The target is a DUF4375 domain-containing protein from an Actinomycetales bacterium.

Target sequence: MPDLDATEVWDRAIEYLADGLPEDAGYGDRHLTEALSVNGAIEANGMEQVFEAHDLAEAIIAFHWFGLVDVAEFLEEAPSRIGTNLDEDEEEDASNEYYDLEVVDRLAEALEEKLETNPEAFLPL

Starting nanobody, numbered sequentially rather than by an antibody scheme: QVQLQESGGGLVQAGGSLRLSCAASGSTSGIKLMDWDRQAPGKQRELVATITSSGITEYADSVKGRFTISRDNAKNTVYLQMNSLKPEDTAVYYCNAKVEDSSGYVDEYWGQGTQVTVSS

Folding the sequences together gives this model.
Amino acid sequence: MPDLDATEVWDRAIEYLADGLPEDAGYGDRHLTEALSVNGAIEANGMEQVFEAHDLAEAIIAFHWFGLVDVAEFLEEAPSRIGTNLDEDEEEDASNEYYDLEVVDRLAEALEEKLETNPEAFLPL
Amino acid sequence: QVQLQESGGGLVQAGGSLRLSCAASGSTSGIKLMDWDRQAPGKQRELVATITSSGITEYADSVKGRFTISRDNAKNTVYLQMNSLKPEDTAVYYCNAKVEDSSGYVDEYWGQGTQVTVSS
């Protein structure tokens, strides 16, 4: 078994959000960090702000890489479907659509799987 | 089931170009993501370029500006145009596909790889 612990890899990616991704990070670390960045931005700022302020391409690819196809496709189609200039009720509805995907729990499970199948994608601890 | 067949590898001088192809066959409608990965002797496999079924692309920093991934939907084929090749690009290049089945599970398929050798 590779000597990588999912909790430690996850916590390291959270630190990367604050400190920046190191140049020698693995491509799995990049994907995890991008997915967590968009998730955190949605939780902090709501759906509309994220659609206006973020380039979602890297997160879309990251969610595909983790096998979370429905999350990736939601992020790709939602900006045009949901739109902008949302009132409070519309923003709440959009957020509930996102929260129904259970992204954080599913990403944590996917990370455990990737550490078994693609340990080379992650920087050693 | 998806089968992937790479072609286009070979020997080229530094500064030259090659174009790799990856033809997908079988149950290709569920393909969501296709990658080019590479593995040099004594090194870990690394992701080189990625393309989604909708055309979104991403590249490793080491190849940005030199390599271009593209796809031809009619042929179910993904290409990697490699320009300005360097000796450090020498590796076996693998095609990979992530495919969602009718039950929502995502399976991963690999080609057998094609050797690219860049001489100085």

All structures and binding changes here are computed predictions, not measurements.

Glu108Asn is predicted to be much worse than the starting design. The binder's Glu108, in CDR3, only grazes the target's Asn118, yet with asparagine there the nanobody has no reliable modelled placement. So light a contact does not explain the loss, though the negative charge or the length of glutamate may matter.

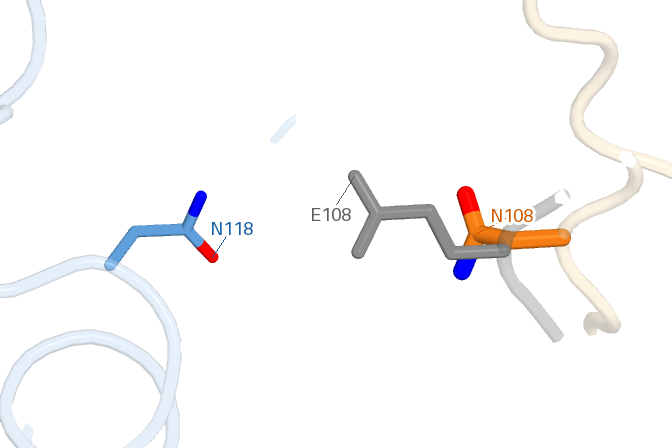
Glu108Asn beside the target's Asn118, with the old side chain in gray, the new one in orange and the target in blue. Here and below, any dashes link polar atoms that lie close in one sampled model; the description keeps to bonds found in a majority of the models.

The Tyr105Arg mutant should bind the target more tightly than the starting design. Neither tyrosine nor arginine keeps a steady contact from this CDR3 position, so the contacts leave the gain unexplained. One possibility is a longer-range attraction between the added positive charge and this acidic target. The edit is carried forward.

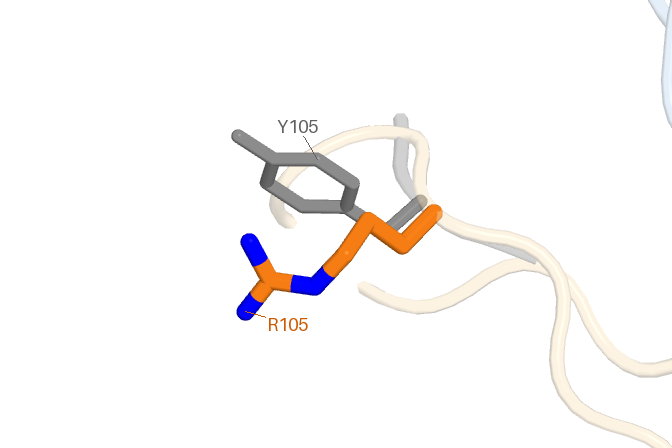
Tyr105Arg, with no target residue near enough to be drawn.

Next comes Glu108Leu, which is predicted to reduce binding sharply against the best design so far. Leucine puts a hydrocarbon where the binder's carboxylate brushes the target's Asn118, and the complex becomes uncertain. Both a polar and a nonpolar replacement fare badly, which points toward the charge. Glu108 stays.

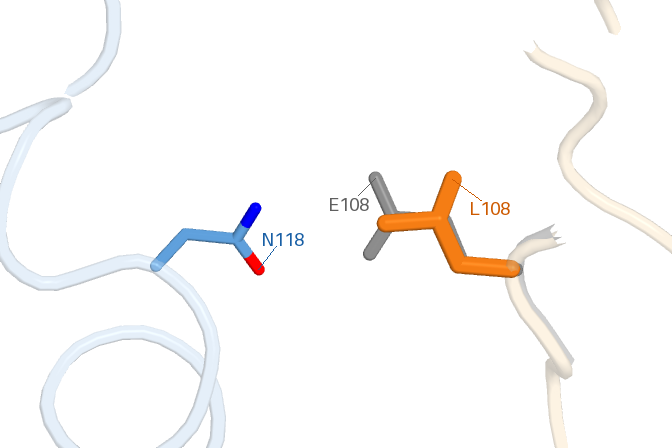
Glu108Leu overlaid on the earlier design's pose, near the target's Asn118.

With Lys32Pro, modelled binding appears greatly diminished. The binder's Lys32, in CDR1, lies against the target's Val69 and forms a salt bridge with its Glu73, whereas the mutant finds no convincing position. Proline cannot supply the charge pair and may also distort the loop backbone. The edit is dropped.

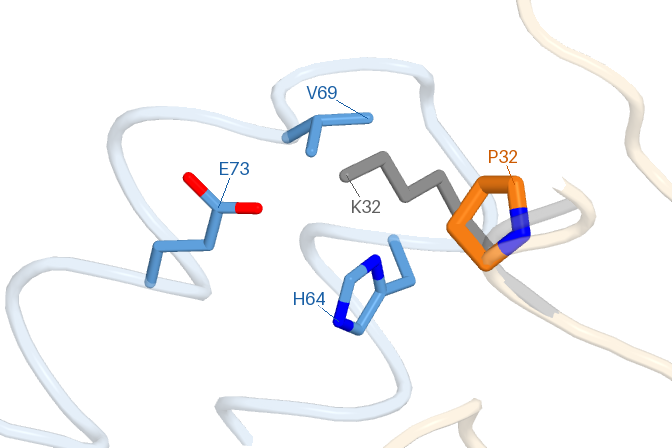
Lys32Pro with the target's His64, Val69 and Glu73.

For Ser54Ala, the predicted call is much worse. The binder's Ser54, in CDR2, hydrogen-bonds to the target's Glu76, and with alanine no dependable complex emerges. Only a hydroxyl is removed, which suggests that this small donor helps anchor the loop to the acidic side chain. Ser54 is kept.

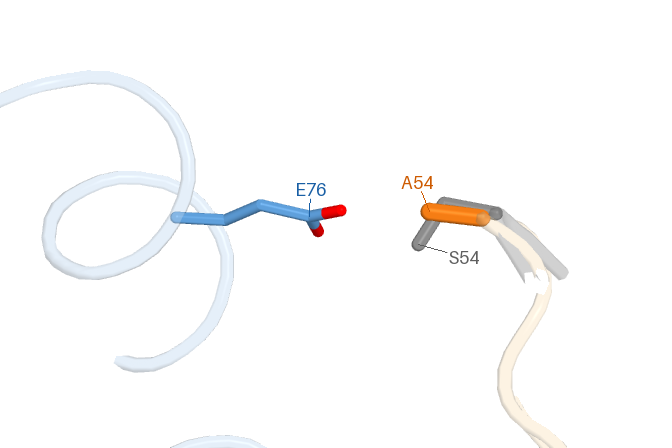
Ser54Ala overlaid on the earlier pose, beside the target's Glu76.

The Leu33Gln mutant is expected to bind far less tightly than the best design so far. The binder's Leu33, in CDR1, rests against the target's His64 and Trp65, and glutamine leaves the docking in doubt. Those rings probably suit a nonpolar partner better than an amide that must shed water to meet them. Leu33 remains.

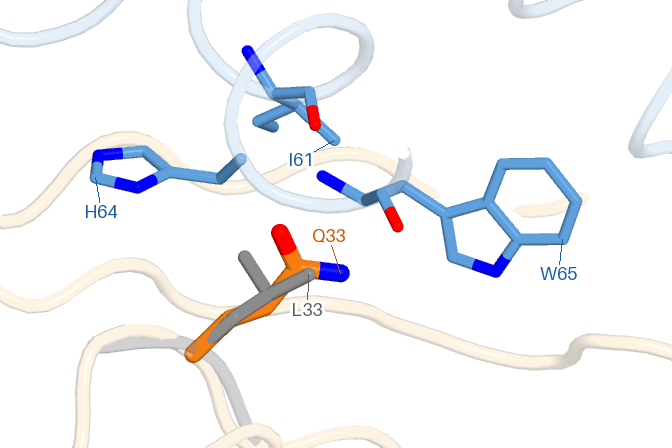
Leu33Gln overlaid on the earlier pose, with the target's Ile61, His64 and Trp65.

Turning to Asp35Arg, the prediction is a large reduction in binding. The binder's Asp35, in CDR1, makes only glancing contact with the target's Trp65, and the mutant cannot be placed with confidence. That contact says little about the cause. A much longer side chain of opposite charge might crowd the interface or disturb the nanobody itself, and the edit is not kept.

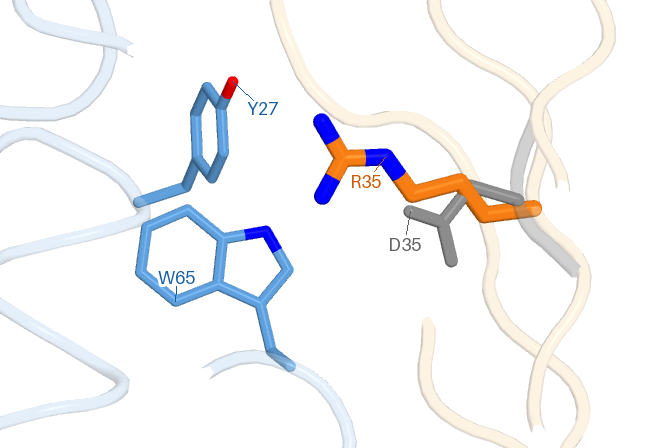
Asp35Arg overlaid on the earlier pose, with the target's Tyr27 and Trp65.

In the presence of Glu58Thr, computed binding appears much weaker. The binder's Glu58, in CDR2, leans on the target's Ile61 but also sits near two like charges, the target's Glu34 and Glu58. Threonine would relieve that repulsion, yet it gives no settled complex. Glutamate's reach or charge apparently contributes more than the repulsion costs, and it stays.

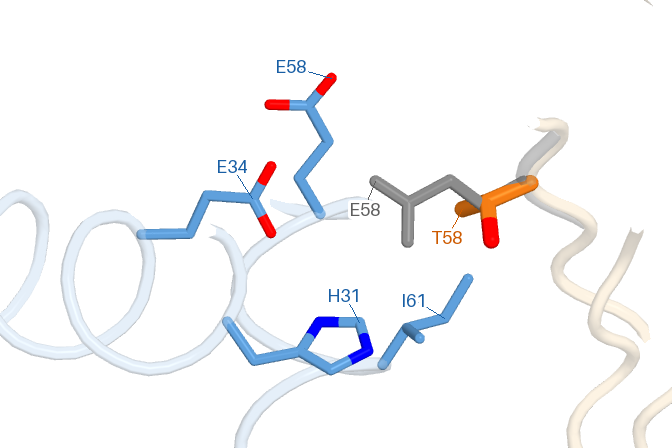
The binder's Glu58Thr overlaid on the earlier pose, with the target's His31, Glu34, Glu58 and Ile61.

Ile56Tyr gets a predicted call of much worse. The binder's Ile56, in CDR2, fits against the target's Ala57, Ile60, Ile61 and Glu76, a largely nonpolar helical patch. With tyrosine the binding arrangement is uncertain, plausibly because a rigid ring is too bulky for the space. The edit is set aside.

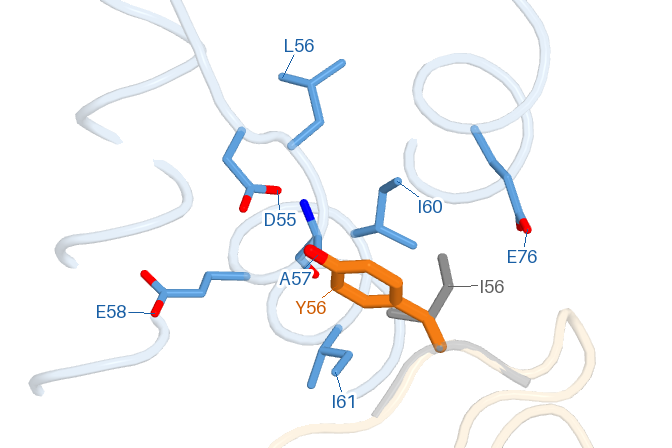
Ile56Tyr overlaid on the earlier pose, among target residues including Ala57, Ile60, Ile61 and Glu76.

The Lys32Phe mutant is predicted to bind much less tightly than the best design so far. Phenylalanine could in principle cover the target's Val69 as lysine does, but it cannot form the salt bridge to the target's Glu73, and no reliable complex results. Since it lacks proline's backbone constraint, the lost charge is a likely common cause for the two mutants. Lys32 is retained.

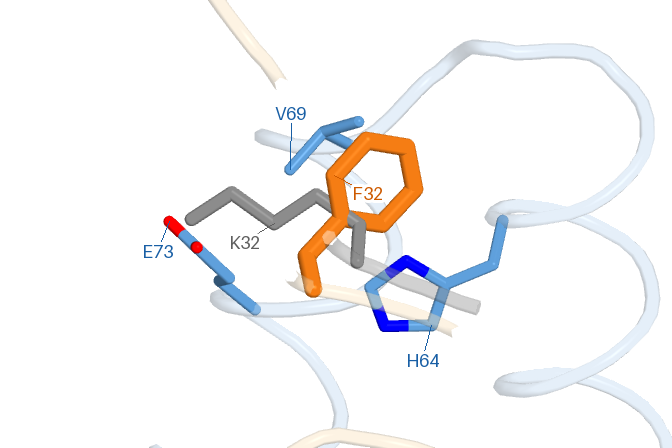
Lys32Phe with the target's His64, Val69 and Glu73.

Next is Ile56Leu, and the prediction is that it enhances binding. Leucine keeps the contacts with the target's Ala57, Ile60 and Ile61 and gives up the one with its Glu76. The volume is the same but the branch sits farther from the backbone, which may fit the nonpolar patch better. The gain comes even though the binder's Lys64 now lies near a like charge, the target's Arg30. The edit joins Tyr105Arg in the best design so far.

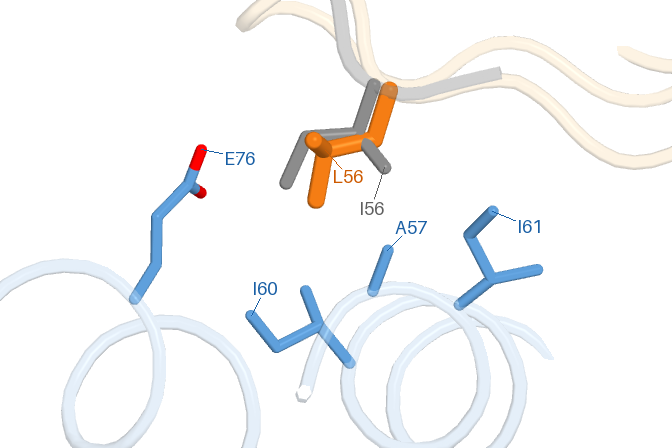
Ile56Leu with the target's Ala57, Ile60, Ile61 and Glu76.

With Leu56Phe, predicted binding appears strongly diminished. Leucine's fit against the target's Ala57, Ile60 and Ile61 gives way to an uncertain placement. Phenylalanine has no hydroxyl and still fares as tyrosine does, so the size or shape of the ring is the likely problem. The binder keeps Leu56.

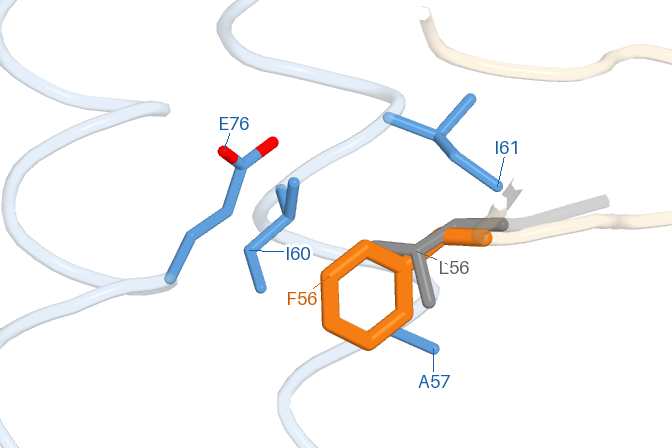
Leu56Phe with the target's Ala57, Ile60, Ile61 and Glu76.

For Glu108Ser, the computed call is much worse. The binder's Glu108 still only skims the target's Asn118, and the serine mutant has no well-defined position on the target. The contact again offers little explanation, but a third uncharged replacement with the same outcome strengthens the case for an acidic residue. Glu108 stays.

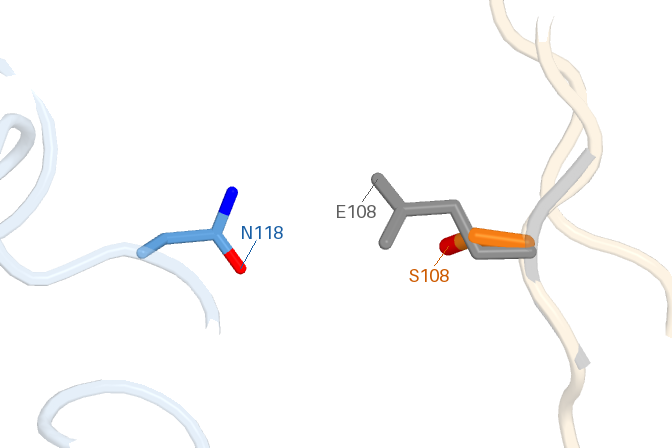
Glu108Ser overlaid on the earlier pose, near the target's Asn118.

The Lys98His mutant is expected to bind more tightly than the best design so far. The binder's Lys98, in CDR3, lies against the target's Trp65 but holds a positive charge close to the target's Lys114. Histidine keeps the Trp65 contact and adds hydrogen bonds to that residue's backbone and to Lys114. A mostly neutral ring that can both donate and accept seems to turn a repulsion into a pairing.

Elsewhere, the binder's Glu108 gains a salt bridge with the target's Lys114 and a hydrogen bond to its Asn118, while the binder's Glu58 gains a salt bridge with the target's Arg30. These contacts may share in the improvement. Lys98His is carried forward with Ile56Leu/Tyr105Arg.

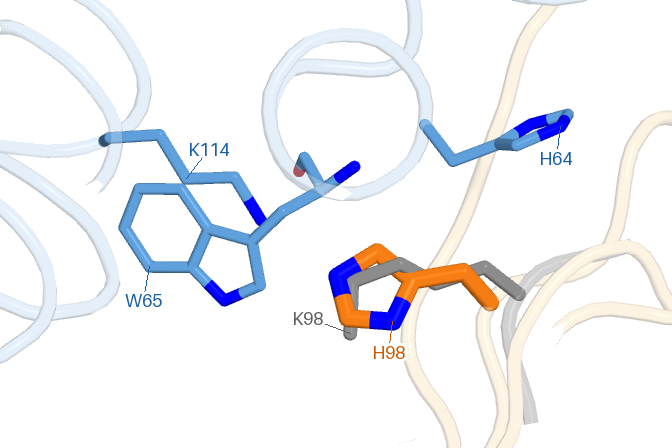
Lys98His with the target's His64, Trp65 and Lys114.

Turning to Val106Ala, the prediction is that binding stays about the same. The binder's Val106, in CDR3, sits against Gly67 in a target loop. Alanine keeps that contact and adds a backbone-to-backbone hydrogen bond with it, and the binder's Arg105 gains a salt bridge with the target's Glu113. These additions may only offset the smaller nonpolar surface. The best design so far keeps Val106.

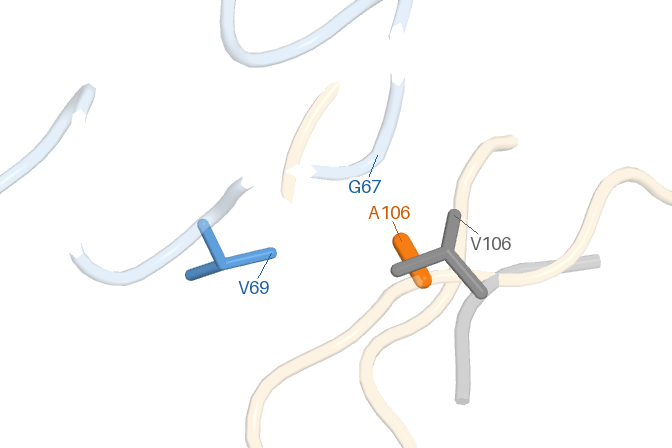
Val106Ala with the target's Gly67 and Val69.

In the presence of Leu56Thr, modelled binding appears greatly reduced. Threonine still touches the target's Ala57 and Ile61 but loses Ile60. Being shorter and more polar than leucine, it probably leaves the nonpolar patch poorly covered. The edit is dropped.

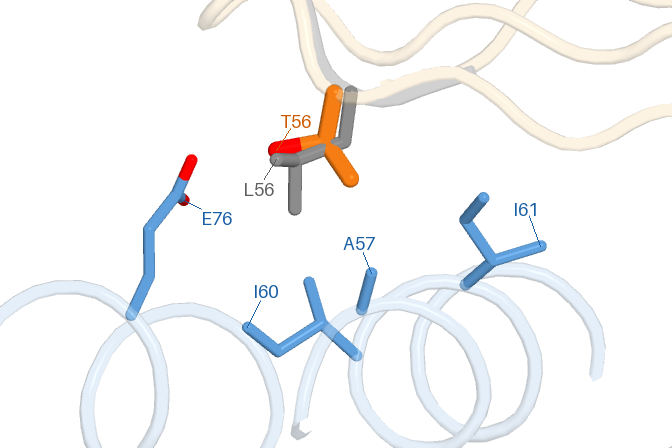
Leu56Thr with the target's Ala57, Ile60, Ile61 and Glu76.

Glu58Trp gets a predicted call of worse. The binder's Glu58 now pairs with the target's Arg30 while remaining close to the target's Glu34 and Glu58. Tryptophan instead lies against the target's Arg30 and Glu58, and the binder's Leu33 picks up a contact with the target's Ile61. The added packing and relief from like charges apparently do not repay the lost salt bridge, and glutamate is kept.

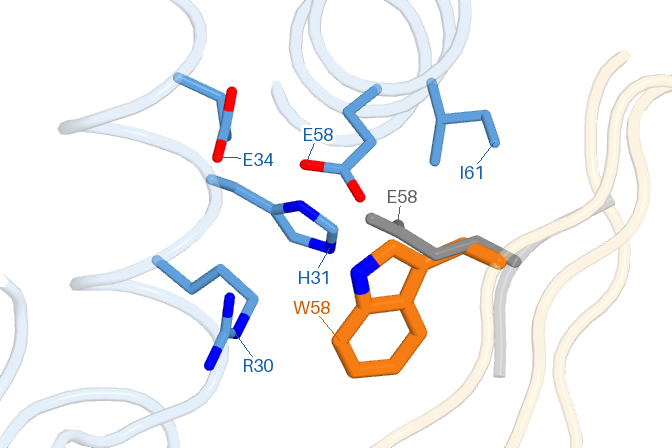
The binder's Glu58Trp with the target's Arg30, His31, Glu34, Glu58 and Ile61.

The Val106Leu mutant is predicted to bind far less tightly than the best design so far. Leucine keeps the contact with the target's Gly67 and also reaches its Val69. However, the binder's Thr52 comes away from the target's His64, and the binder's His98 loses its hydrogen bond to the target's Lys114. The longer side chain may push the nanobody out of position, and Val106 stays.

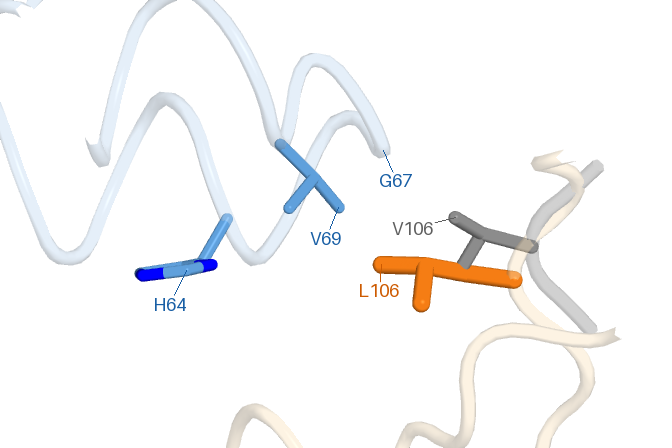
Val106Leu with the target's His64, Gly67 and Val69.

The best design overall is Ile56Leu/Lys98His/Tyr105Arg. It is predicted to bind far better than the starting nanobody, and its interface is modelled with confidence.

Final sequence: QVQLQESGGGLVQAGGSLRLSCAASGSTSGIKLMDWDRQAPGKQRELVATITSSGLTEYADSVKGRFTISRDNAKNTVYLQMNSLKPEDTAVYYCNAHVEDSSGRVDEYWGQGTQVTVSS

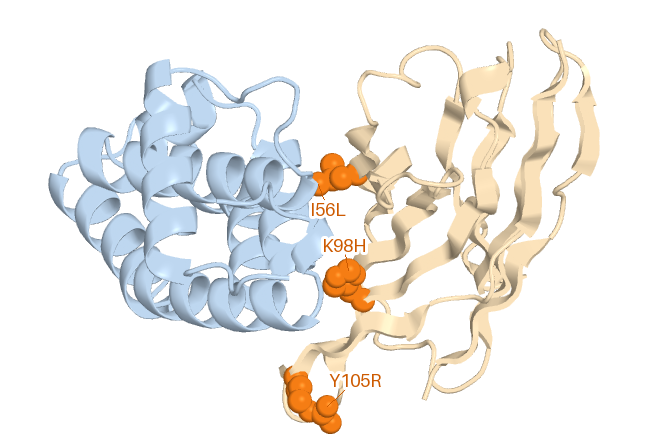
The whole final complex, with the target in pale blue, the binder in pale orange and the Ile56Leu/Lys98His/Tyr105Arg side chains as orange spheres.

The predictions favor a binder that covers the target's helical face with medium-sized aliphatic side chains: Leu56 on the target's Ala57, Ile60 and Ile61, and Leu33 on its His64 and Trp65. Binder position 106 does best staying small, as valine or alanine, against the target's Gly67. The binder's Leu47, Thr50, Thr52 and Glu100 also make contact, but no mutant tests them.

Around that core, the predictions favor matched polar partners: binder Lys32 for target Glu73, binder Ser54 for target Glu76, and binder Glu58 for target Arg30. The binder's His98 and Glu108 both engage the target's Lys114, and they also reach its Trp65 and Asn118, respectively. Arginine is preferred to tyrosine at binder position 105, and aspartate to arginine at 35, without a clear explanation from the contacts.

On the binder, the predictions argue against an aromatic ring or threonine at 56, leucine at 106, glutamine at 33, and removing the hydroxyl at 54 or the charges at 32, 58 and 108. They also favor caution with residues that look dispensable, since a faint contact or a nearby like charge does not by itself make a side chain safe to replace.